# Tuning a minibinder against a Clostridium cochlearium sensor histidine kinase

Target, a sensor histidine kinase from Clostridium cochlearium, possibly a single domain: MEEDVRVDFLQKSEFQLNRMEWLIINLLKIARLEAQAINFQKKSILGINCIQKALISLKFKSDEKHQKIVVSGNLDNVYFYVDEQWTIEAILNIIKNCIEHTKEGGEIKVHISETPLFSRILIEDNGEGIDKKDLPHIFERFYKGSNSVNAESVGIGLALTKVIIERQGGTILVNSKKGKGSKFTITFLKGII

Starting binder, 63 residues: MVKIKDGVVEIEDDDGDKAYMHLPSSEIIEKLAKKLGLSSSEFVRVLIEEMVDIFKKKNKIKQ

The two are predicted to dock like this:
Amino acid sequence: MEEDVRVDFLQKSEFQLNRMEWLIINLLKIARLEAQAINFQKKSILGINCIQKALISLKFKSDEKHQKIVVSGNLDNVYFYVDEQWTIEAILNIIKNCIEHTKEGGEIKVHISETPLFSRILIEDNGEGIDKKDLPHIFERFYKGSNSVNAESVGIGLALTKVIIERQGGTILVNSKKGKGSKFTITFLKGII
Amino acid sequence: MVKIKDGVVEIEDDDGDKAYMHLPSSEIIEKLAKKLGLSSSEFVRVLIEEMVDIFKKKNKIKQ
């Protein structure tokens, strides 16, 4: 009993320290990006490689919830004109959000496509969805929606994502229905030769 | 229907479903528009039309 209480306290303390570290790191990233202290190095990058690199660090998290992540679309032929490392971070933060807001055994879909002018990433979950009143605000720093059950720093990861995408001239669109899941659509202008 | 406020574009389909699109800063829009030989307003229209087409196709899957 006393040993179990001691172990539980240490585990909860470690969790809070890791959360604080994560918050500080991501706040510093946002501050540097907004101050234009970071120079983006855009290159033509095969889109599936960005998705796969983002998914590597998330596999453990999705496996713990028995979630299925499906990647589809034009996997061999669509290139993103982006800074690779920052874009992997943006994609990672969106998929992490989907995992956190999708129930056990749920599904996350990532679809890569293109138009003549844009490359596209669609990231969709079948999770709890986002209330209409919260939907315009989900990219604001520290915004907590009407459902804050999943409290692990959601409000900062999406804010960083927005800054990364917008700094590269990309756009992000969100649509969702409560109880139906969420869809994030990202476009990047194709490289100009 | 399309409404724009503070760099956020609200897109509404015929069923009343809404999507929210976030635009780059006007500085970035101006820089990219210049590279494309477009005015900033022309480039914003291109960005919005792209997302409107994506959102409309999603909602018309069953047609």
């Amino acid at each position: 009993m006393e040993e179990d209480v001691r172990v539980d306290f240490l585990q909860k303390s470690e969790f809070q320290l890791n959360r604080m570290e994560w918050l500080i790191i991501n706040l510093l990233k946002i501050a540097r990006l907004e101050a234009q202290a970071i120079n983006f190095q855009k290159k033509s990058i095969l889109g599936i490689n960005c998705i796969q690199k983002a998914l590597i660090s998330l596999k453990f998290k999705s496996d713990e919830k028995h979630q299925k992540i499906v990647v589809s679309g034009n996997l061999d032929n669509v290139y993103f004109y982006v800074d690779e490392q920052w874009t992997i971070e943006a994609i990672l933060n969106i998929i992490k959000n989907c995992i956190e807001h999708t129930k056990e055994g749920g599904e996350i879909k990532v679809h890569i496509s293109e138009t003549p002018l844009f490359s596209r990433i669609l990231i969709e979950d079948n999770g709890e969805g986002i209330d209409k009143k919260d939907l315009p605000h989900i990219f604001e720093r520290f915004y907590k929606g009407s459902n804050s059950v999943n409290a692990e720093s959601v409000g900062i990861g999406l804010a960083l994502t927005k800054v990364i995408i917008e700094r590269q001239g990309g756009t992000i669109l969100v649509n969702s229905k409560k109880g139906k899941g969420s869809k994030f659509t990202i476009t990047f202008l194709k490289g100009i030769i | 229907m399309v409404k724009i406020k503070d760099g956020v574009v609200e897109i509404e389909d015929d069923d009343g479903d809404k999507a929210y699109m976030h635009l780059p800063s006007s500085e970035i829009i101006e820089k990219l528009a210049k590279k494309l030989g477009l005015s900033s307003s022309e480039f914003v229209r291109v960005l919005i039309e792209e997302m409107v087409d994506i959102f409309k196709k999603k909602n018309k899957i069953k047609q």

The binder's third strand pairs with the target strand running from Thr171 to Asn175. Its second helix lies across target Phe118, Arg120, Thr185 and Leu189, while its first helix meets target Arg167 and Gly169.

Every structure, and every gain or loss of binding, is computed rather than measured. Each mutant is compared with the parent, meaning the best design so far.

## 1. A19G, I28L, M51I, K58L

Q: Are these four swaps tolerated without loss of affinity?

A: No, predicted affinity falls steeply, and the parent stays. The mutant has no reliable docked position. All four residues touch the target in the parent, with helix 2's Met51 spanning target Thr171 to Leu173, Thr185 and Thr187, so no single swap can be blamed.

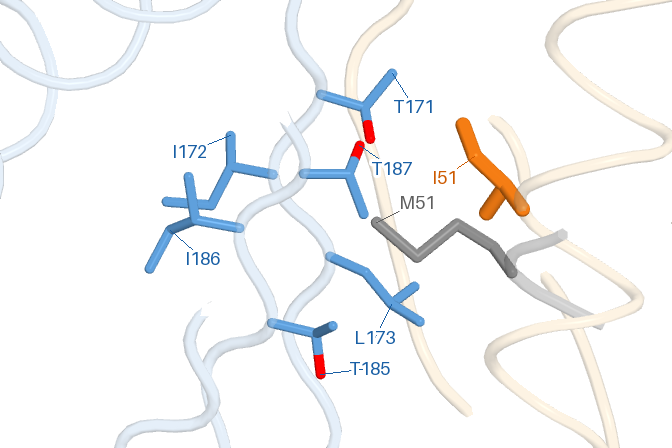
M51I near target Thr171, Leu173 and Thr185, with the old side chain gray, the new one orange and target residues blue. These views use one predicted model apiece and draw its polar contacts as dashes; the text follows the consensus of the predictions, so the two can differ.

## 2. Y20E, V46L, M51L, K58E

Q: Does this mutant retain, exceed or fall short of the parent's binding?

A: It falls far short in the prediction, finding no dependable pose, and is dropped. Y20E puts a charge where the binder's strand meets nonpolar target Leu135 and Pro136. That is a plausible cause, but the other swaps also alter contact residues.

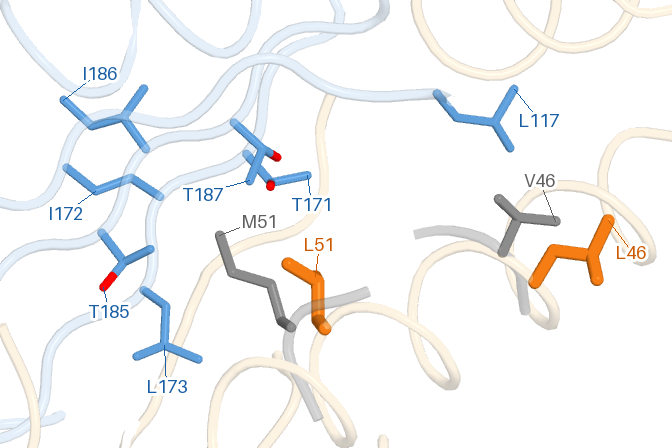
M51L and V46L, laid onto the parent's pose, near target Leu117, Leu173 and Thr185.

## 3. Y20S

Q: Does Y20S alone improve or spoil binding?

A: It is predicted to spoil it badly, so Tyr20 stays. Binder Tyr20 covers target Leu135 and Pro136 while its backbone hydrogen-bonds to target Val174. Serine could make the same backbone bond, yet the model cannot place the mutant convincingly, which suggests that the ring matters.

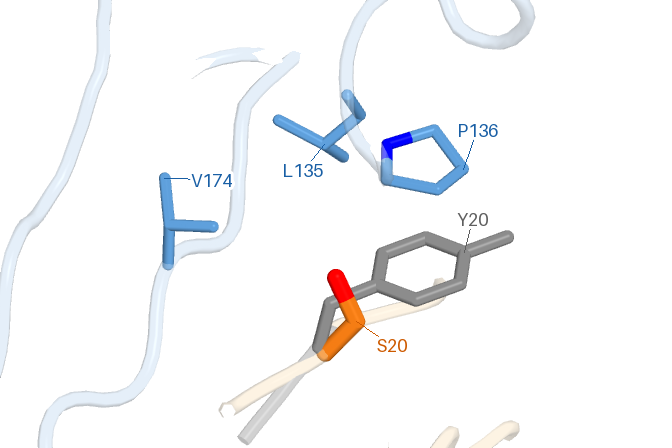
Y20S, laid onto the parent's pose, beside target Leu135, Pro136 and Val174.

## 4. E27K

Q: With E27K, would the binder hold the target more firmly?

A: No, about as firmly by prediction, and the swap is not kept. Glu27 in helix 1 only grazes target Gln36, and lysine finds no lasting partner. Charge seems unimportant at this peripheral position.

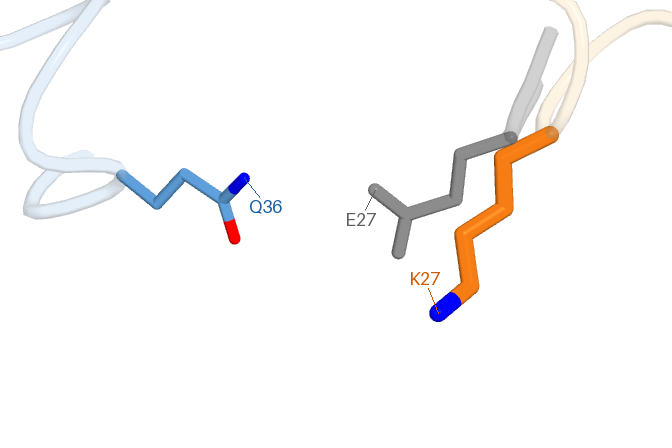
E27K near target Gln36.

## 5. L32A

Q: Is L32A tolerated?

A: No, much of the predicted affinity is lost, and Leu32 stays. This helix 1 leucine rests against target Gly169, whereas alanine merely brushes target Leu189. Glycine has no side chain, so the binder probably needs a longer one to fill the space.

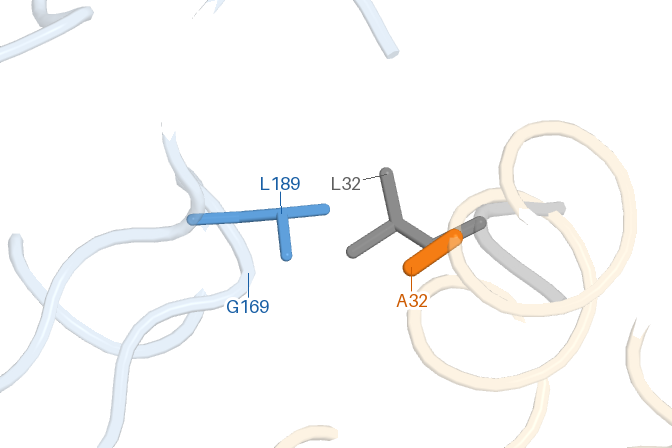
L32A beside target Gly169 and Leu189.

## 6. L36N, F55L

Q: How does this pair compare with the parent?

A: Its computed binding falls far short, and both swaps are discarded. In helix 1, Leu36 meets target Ile192, but polar asparagine only skims nearby hydrophobic residues. In helix 2, Leu55 keeps little of the phenylalanine's contact with target Asn175, and binder Met51 loses contacts too. Either swap could be responsible.

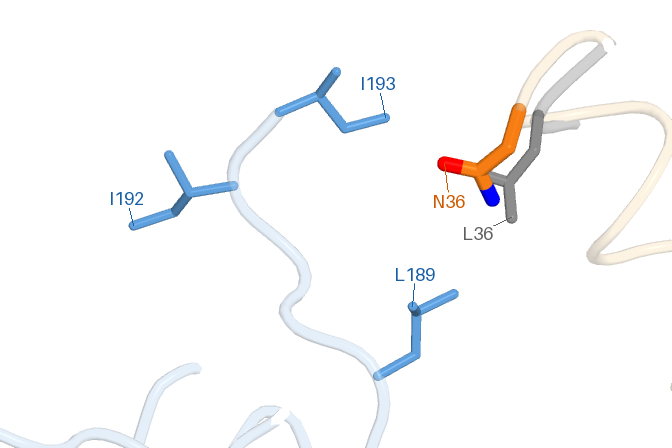
L36N near target Leu189, Ile192 and Ile193.

## 7. F43L

Q: Does F43L help or harm binding?

A: The model suggests neither, and Phe43 stays. Leucine at this helix 2 position loosens the contact with target Leu189, and binder Glu50 loses its hydrogen bond to target Thr115. Neither interaction appears essential.

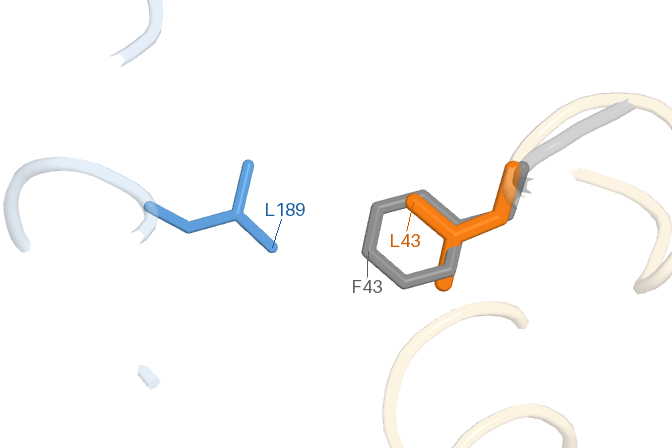
F43L beside target Leu189.

## 8. L36V

Q: Would L36V give a firmer hold?

A: No, the predicted hold is about the same, and the parent stands. Valine trades target Ile192 for Leu189 and Ile193. A smaller side chain that is still nonpolar seems sufficient for this greasy patch.

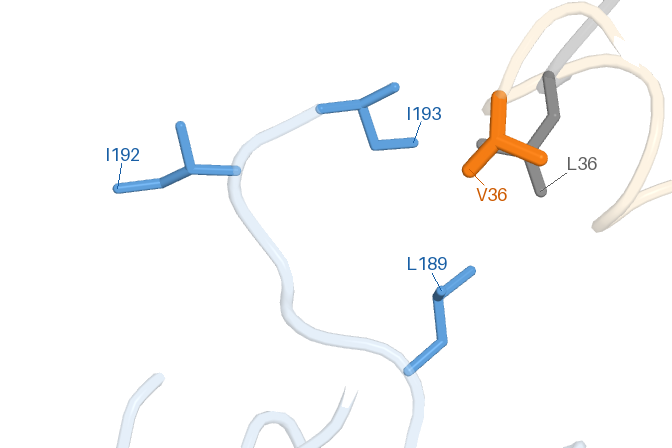
L36V among target Leu189, Ile192 and Ile193.

## 9. G16A, Y20F, L23H, E50K

Q: Does affinity survive these four swaps?

A: No, it is predicted to drop sharply, with no trustworthy pose, and the mutant is set aside. Binder Gly16 and Leu23 have little or no target contact, and Y20F keeps a ring. E50K replaces a salt bridge to target Arg120 with likely repulsion, making it a suspect, though it is not tested alone.

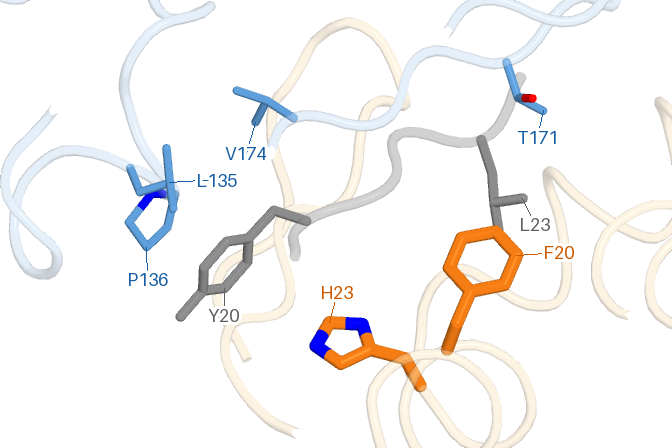
Y20F and L23H, laid onto the parent's pose, near target Leu135, Pro136, Thr171 and Val174.

## 10. I54V

Q: Does the I54V mutant match, exceed or trail the parent?

A: It exceeds it in predicted binding and becomes the parent. In helix 2, valine touches target Arg120 and Thr185 just as isoleucine does. Binder Leu32 gains target Leu189, but that also happens with the neutral E27K, so the contacts do not explain the gain.

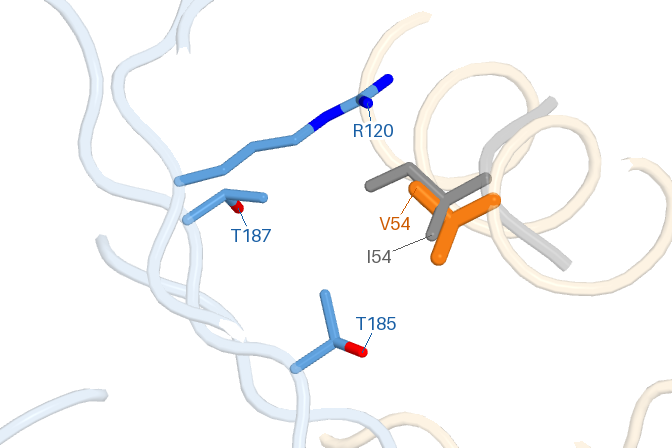
I54V beside target Arg120, Thr185 and Thr187.

## 11. Y20F, I28V

Q: Do these swaps improve or spoil binding?

A: They weaken predicted binding and are not kept. Phe20 preserves the tyrosine's contacts, while Val28 largely loses the isoleucine's hold on target Arg167. Binder Leu32 and Leu36 also lose contacts, hinting at a looser helix 1, but the missing tyrosine hydroxyl could matter too.

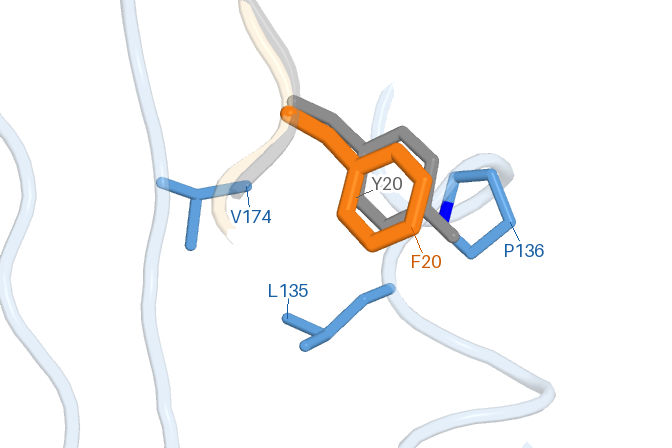
Y20F beside target Leu135, Pro136 and Val174.

## 12. H22Y, E50D

Q: Would this pair make the binder hold on more firmly?

A: Yes, the computed hold is firmer, and both swaps join the parent. On the strand, Tyr22 keeps the histidine's contacts with target Phe139 and Lys162 and its backbone bond to Ile172. It adds a hydrogen bond to the backbone of target Pro136, perhaps through its longer reach. Asp50 gives up target Thr115 but keeps the Arg120 salt bridge. The credit cannot be divided.

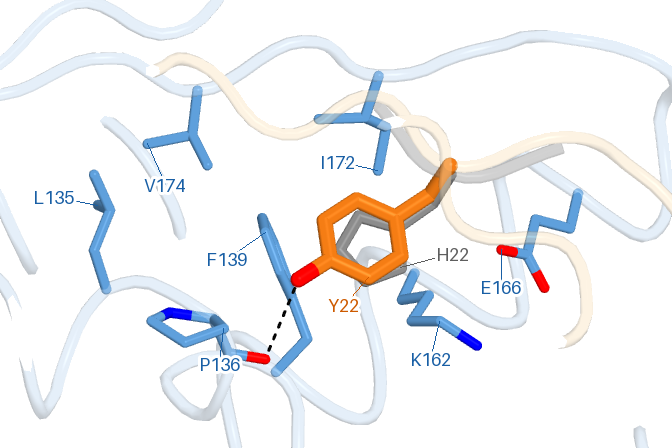
H22Y among target Pro136, Phe139, Lys162 and Ile172.

## 13. A19S, V54I, N59R, Q63S

Q: Are these swaps tolerated without loss of affinity?

A: No, predicted affinity declines, and the parent stays. Ser19 on the strand adds a hydrogen bond to target Asn175, while tail positions 59 and 63 make no steady contact before or after. Ile54 lacks the contact that Val54 now has with target Leu173. Undoing the earlier valine gain may explain the decline.

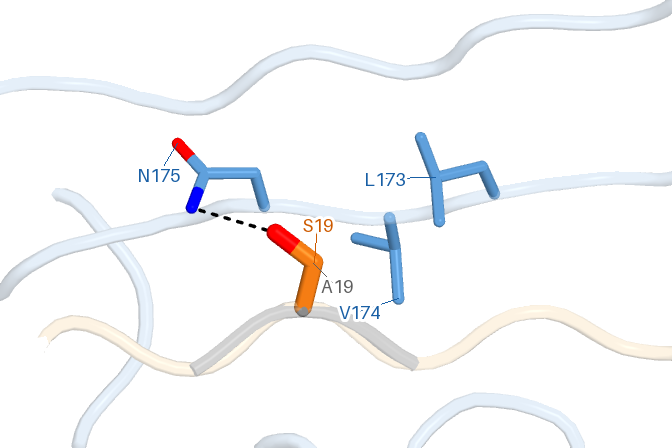
A19S beside target Leu173, Val174 and Asn175.

## 14. M21L, L36V, M51A, N59F

Q: Does this mutant retain, exceed or fall short of the parent's binding?

A: It is predicted to exceed it, and all four swaps are carried forward. Where Asn59 has no steady partner, phenylalanine settles against target Glu124, Ser176 and Gly181 to Lys183. Binder Lys57 and Lys60 gain backbone hydrogen bonds to target Lys183 and Glu124, so the ring may anchor the tail.

Leu21 on the strand shifts from target Thr171 to Leu173, Ala51 keeps only Leu173, and Val36 still meets Leu189. No swap is isolated as the cause.

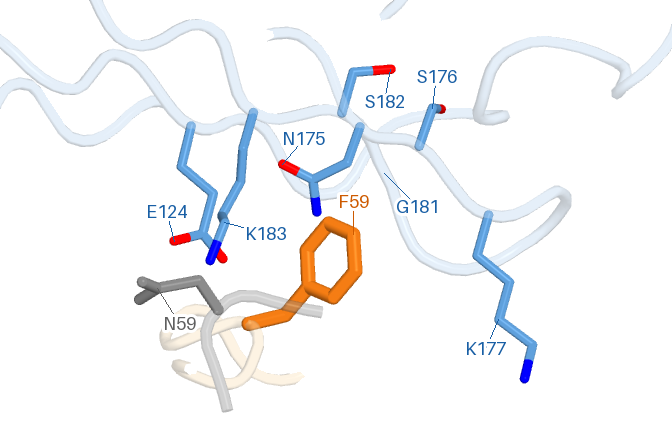
N59F, with the old binder laid onto the new pose, near target Glu124, Ser176 and Gly181 to Lys183.

## 15. V54L

Q: Does V54L improve or spoil binding?

A: Neither, by prediction, so Val54 stays. Leucine keeps target Arg120 and Leu173 but loses Thr185. Since it is as large as isoleucine, size alone is unlikely to explain valine's earlier advantage.

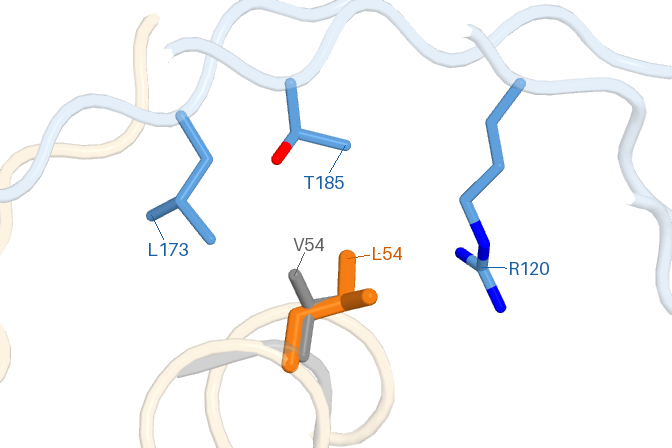
V54L beside target Arg120, Leu173 and Thr185.

## 16. F43W, V46A

Q: Would these helix 2 swaps tighten the hold?

A: No, the modelled hold is much as before, and neither is kept. Trp43 covers target Phe118 and Leu189 as phenylalanine does, while Ala46 retains only a slight touch on Phe118. The patch seems forgiving, though the swaps might offset each other.

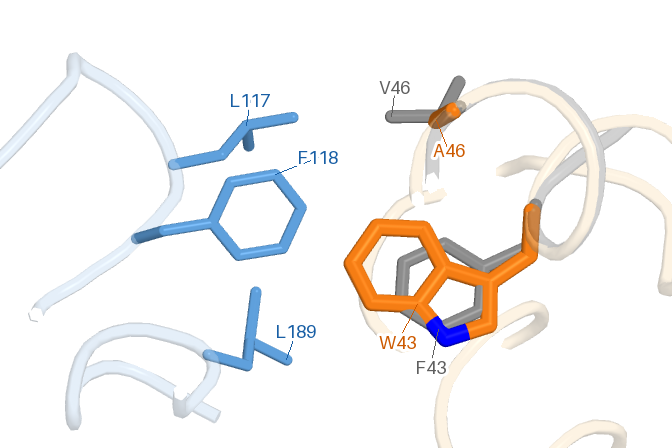
F43W and V46A near target Leu117, Phe118 and Leu189.

## 17. I28V, L32Q

Q: Are these helix 1 swaps tolerated?

A: Yes, predicted affinity is about unchanged, and the parent stays. Val28 loses target Arg167. Gln32 keeps the leucine's contacts with target Gly169 and Leu189 and adds a hydrogen bond to the Gly169 backbone. Set beside L32A, this suggests that position 32 needs reach more than greasiness.

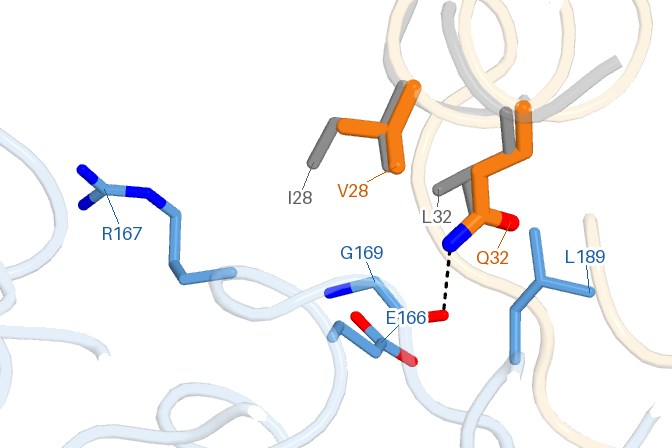
L32Q and I28V near target Arg167, Gly169 and Leu189.

## The best design

The best design is mutant 14, predicted to bind far better than the start, with a confidently modelled interface. It carries M21L, H22Y, L36V, E50D, M51A, I54V and N59F.

Final binder: MVKIKDGVVEIEDDDGDKAYLYLPSSEIIEKLAKKVGLSSSEFVRVLIEDAVDVFKKKFKIKQ

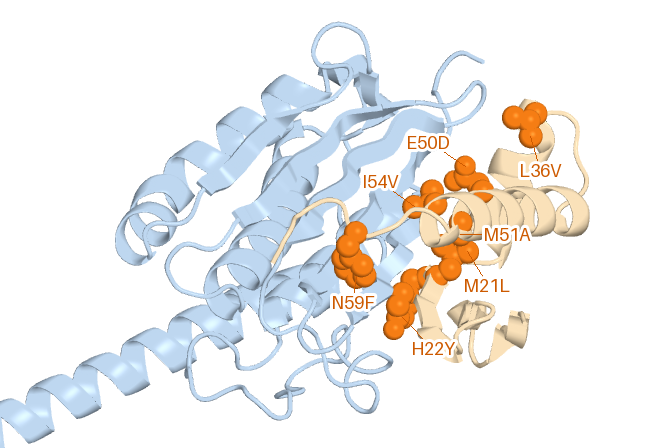
The final complex, with the target pale blue, the binder pale orange and side chains that differ from the start as orange spheres.

## What this target wants

The predictions favor a binder strand paired with target Ile172 and Val174, carrying tyrosines at 20, over target Leu135 and Pro136, and at 22, against target Phe139 and Lys162.

On the helices, they favor a side chain at binder position 32 long enough to reach target Gly169, nonpolar residues at 36 and 43 by target Leu189, and an acid at 50 and valine or leucine at 54 facing target Arg120. The best design also has leucine at 21 and alanine at 51 against target Leu173, and a tail held down around Phe59, though these arrive together.

The clearest things to avoid in the binder are serine at 20 and alanine at 32, each predicted to be very costly alone. Glutamate at 20, asparagine at 36 and lysine at 50 are suspect, but appear only alongside other swaps.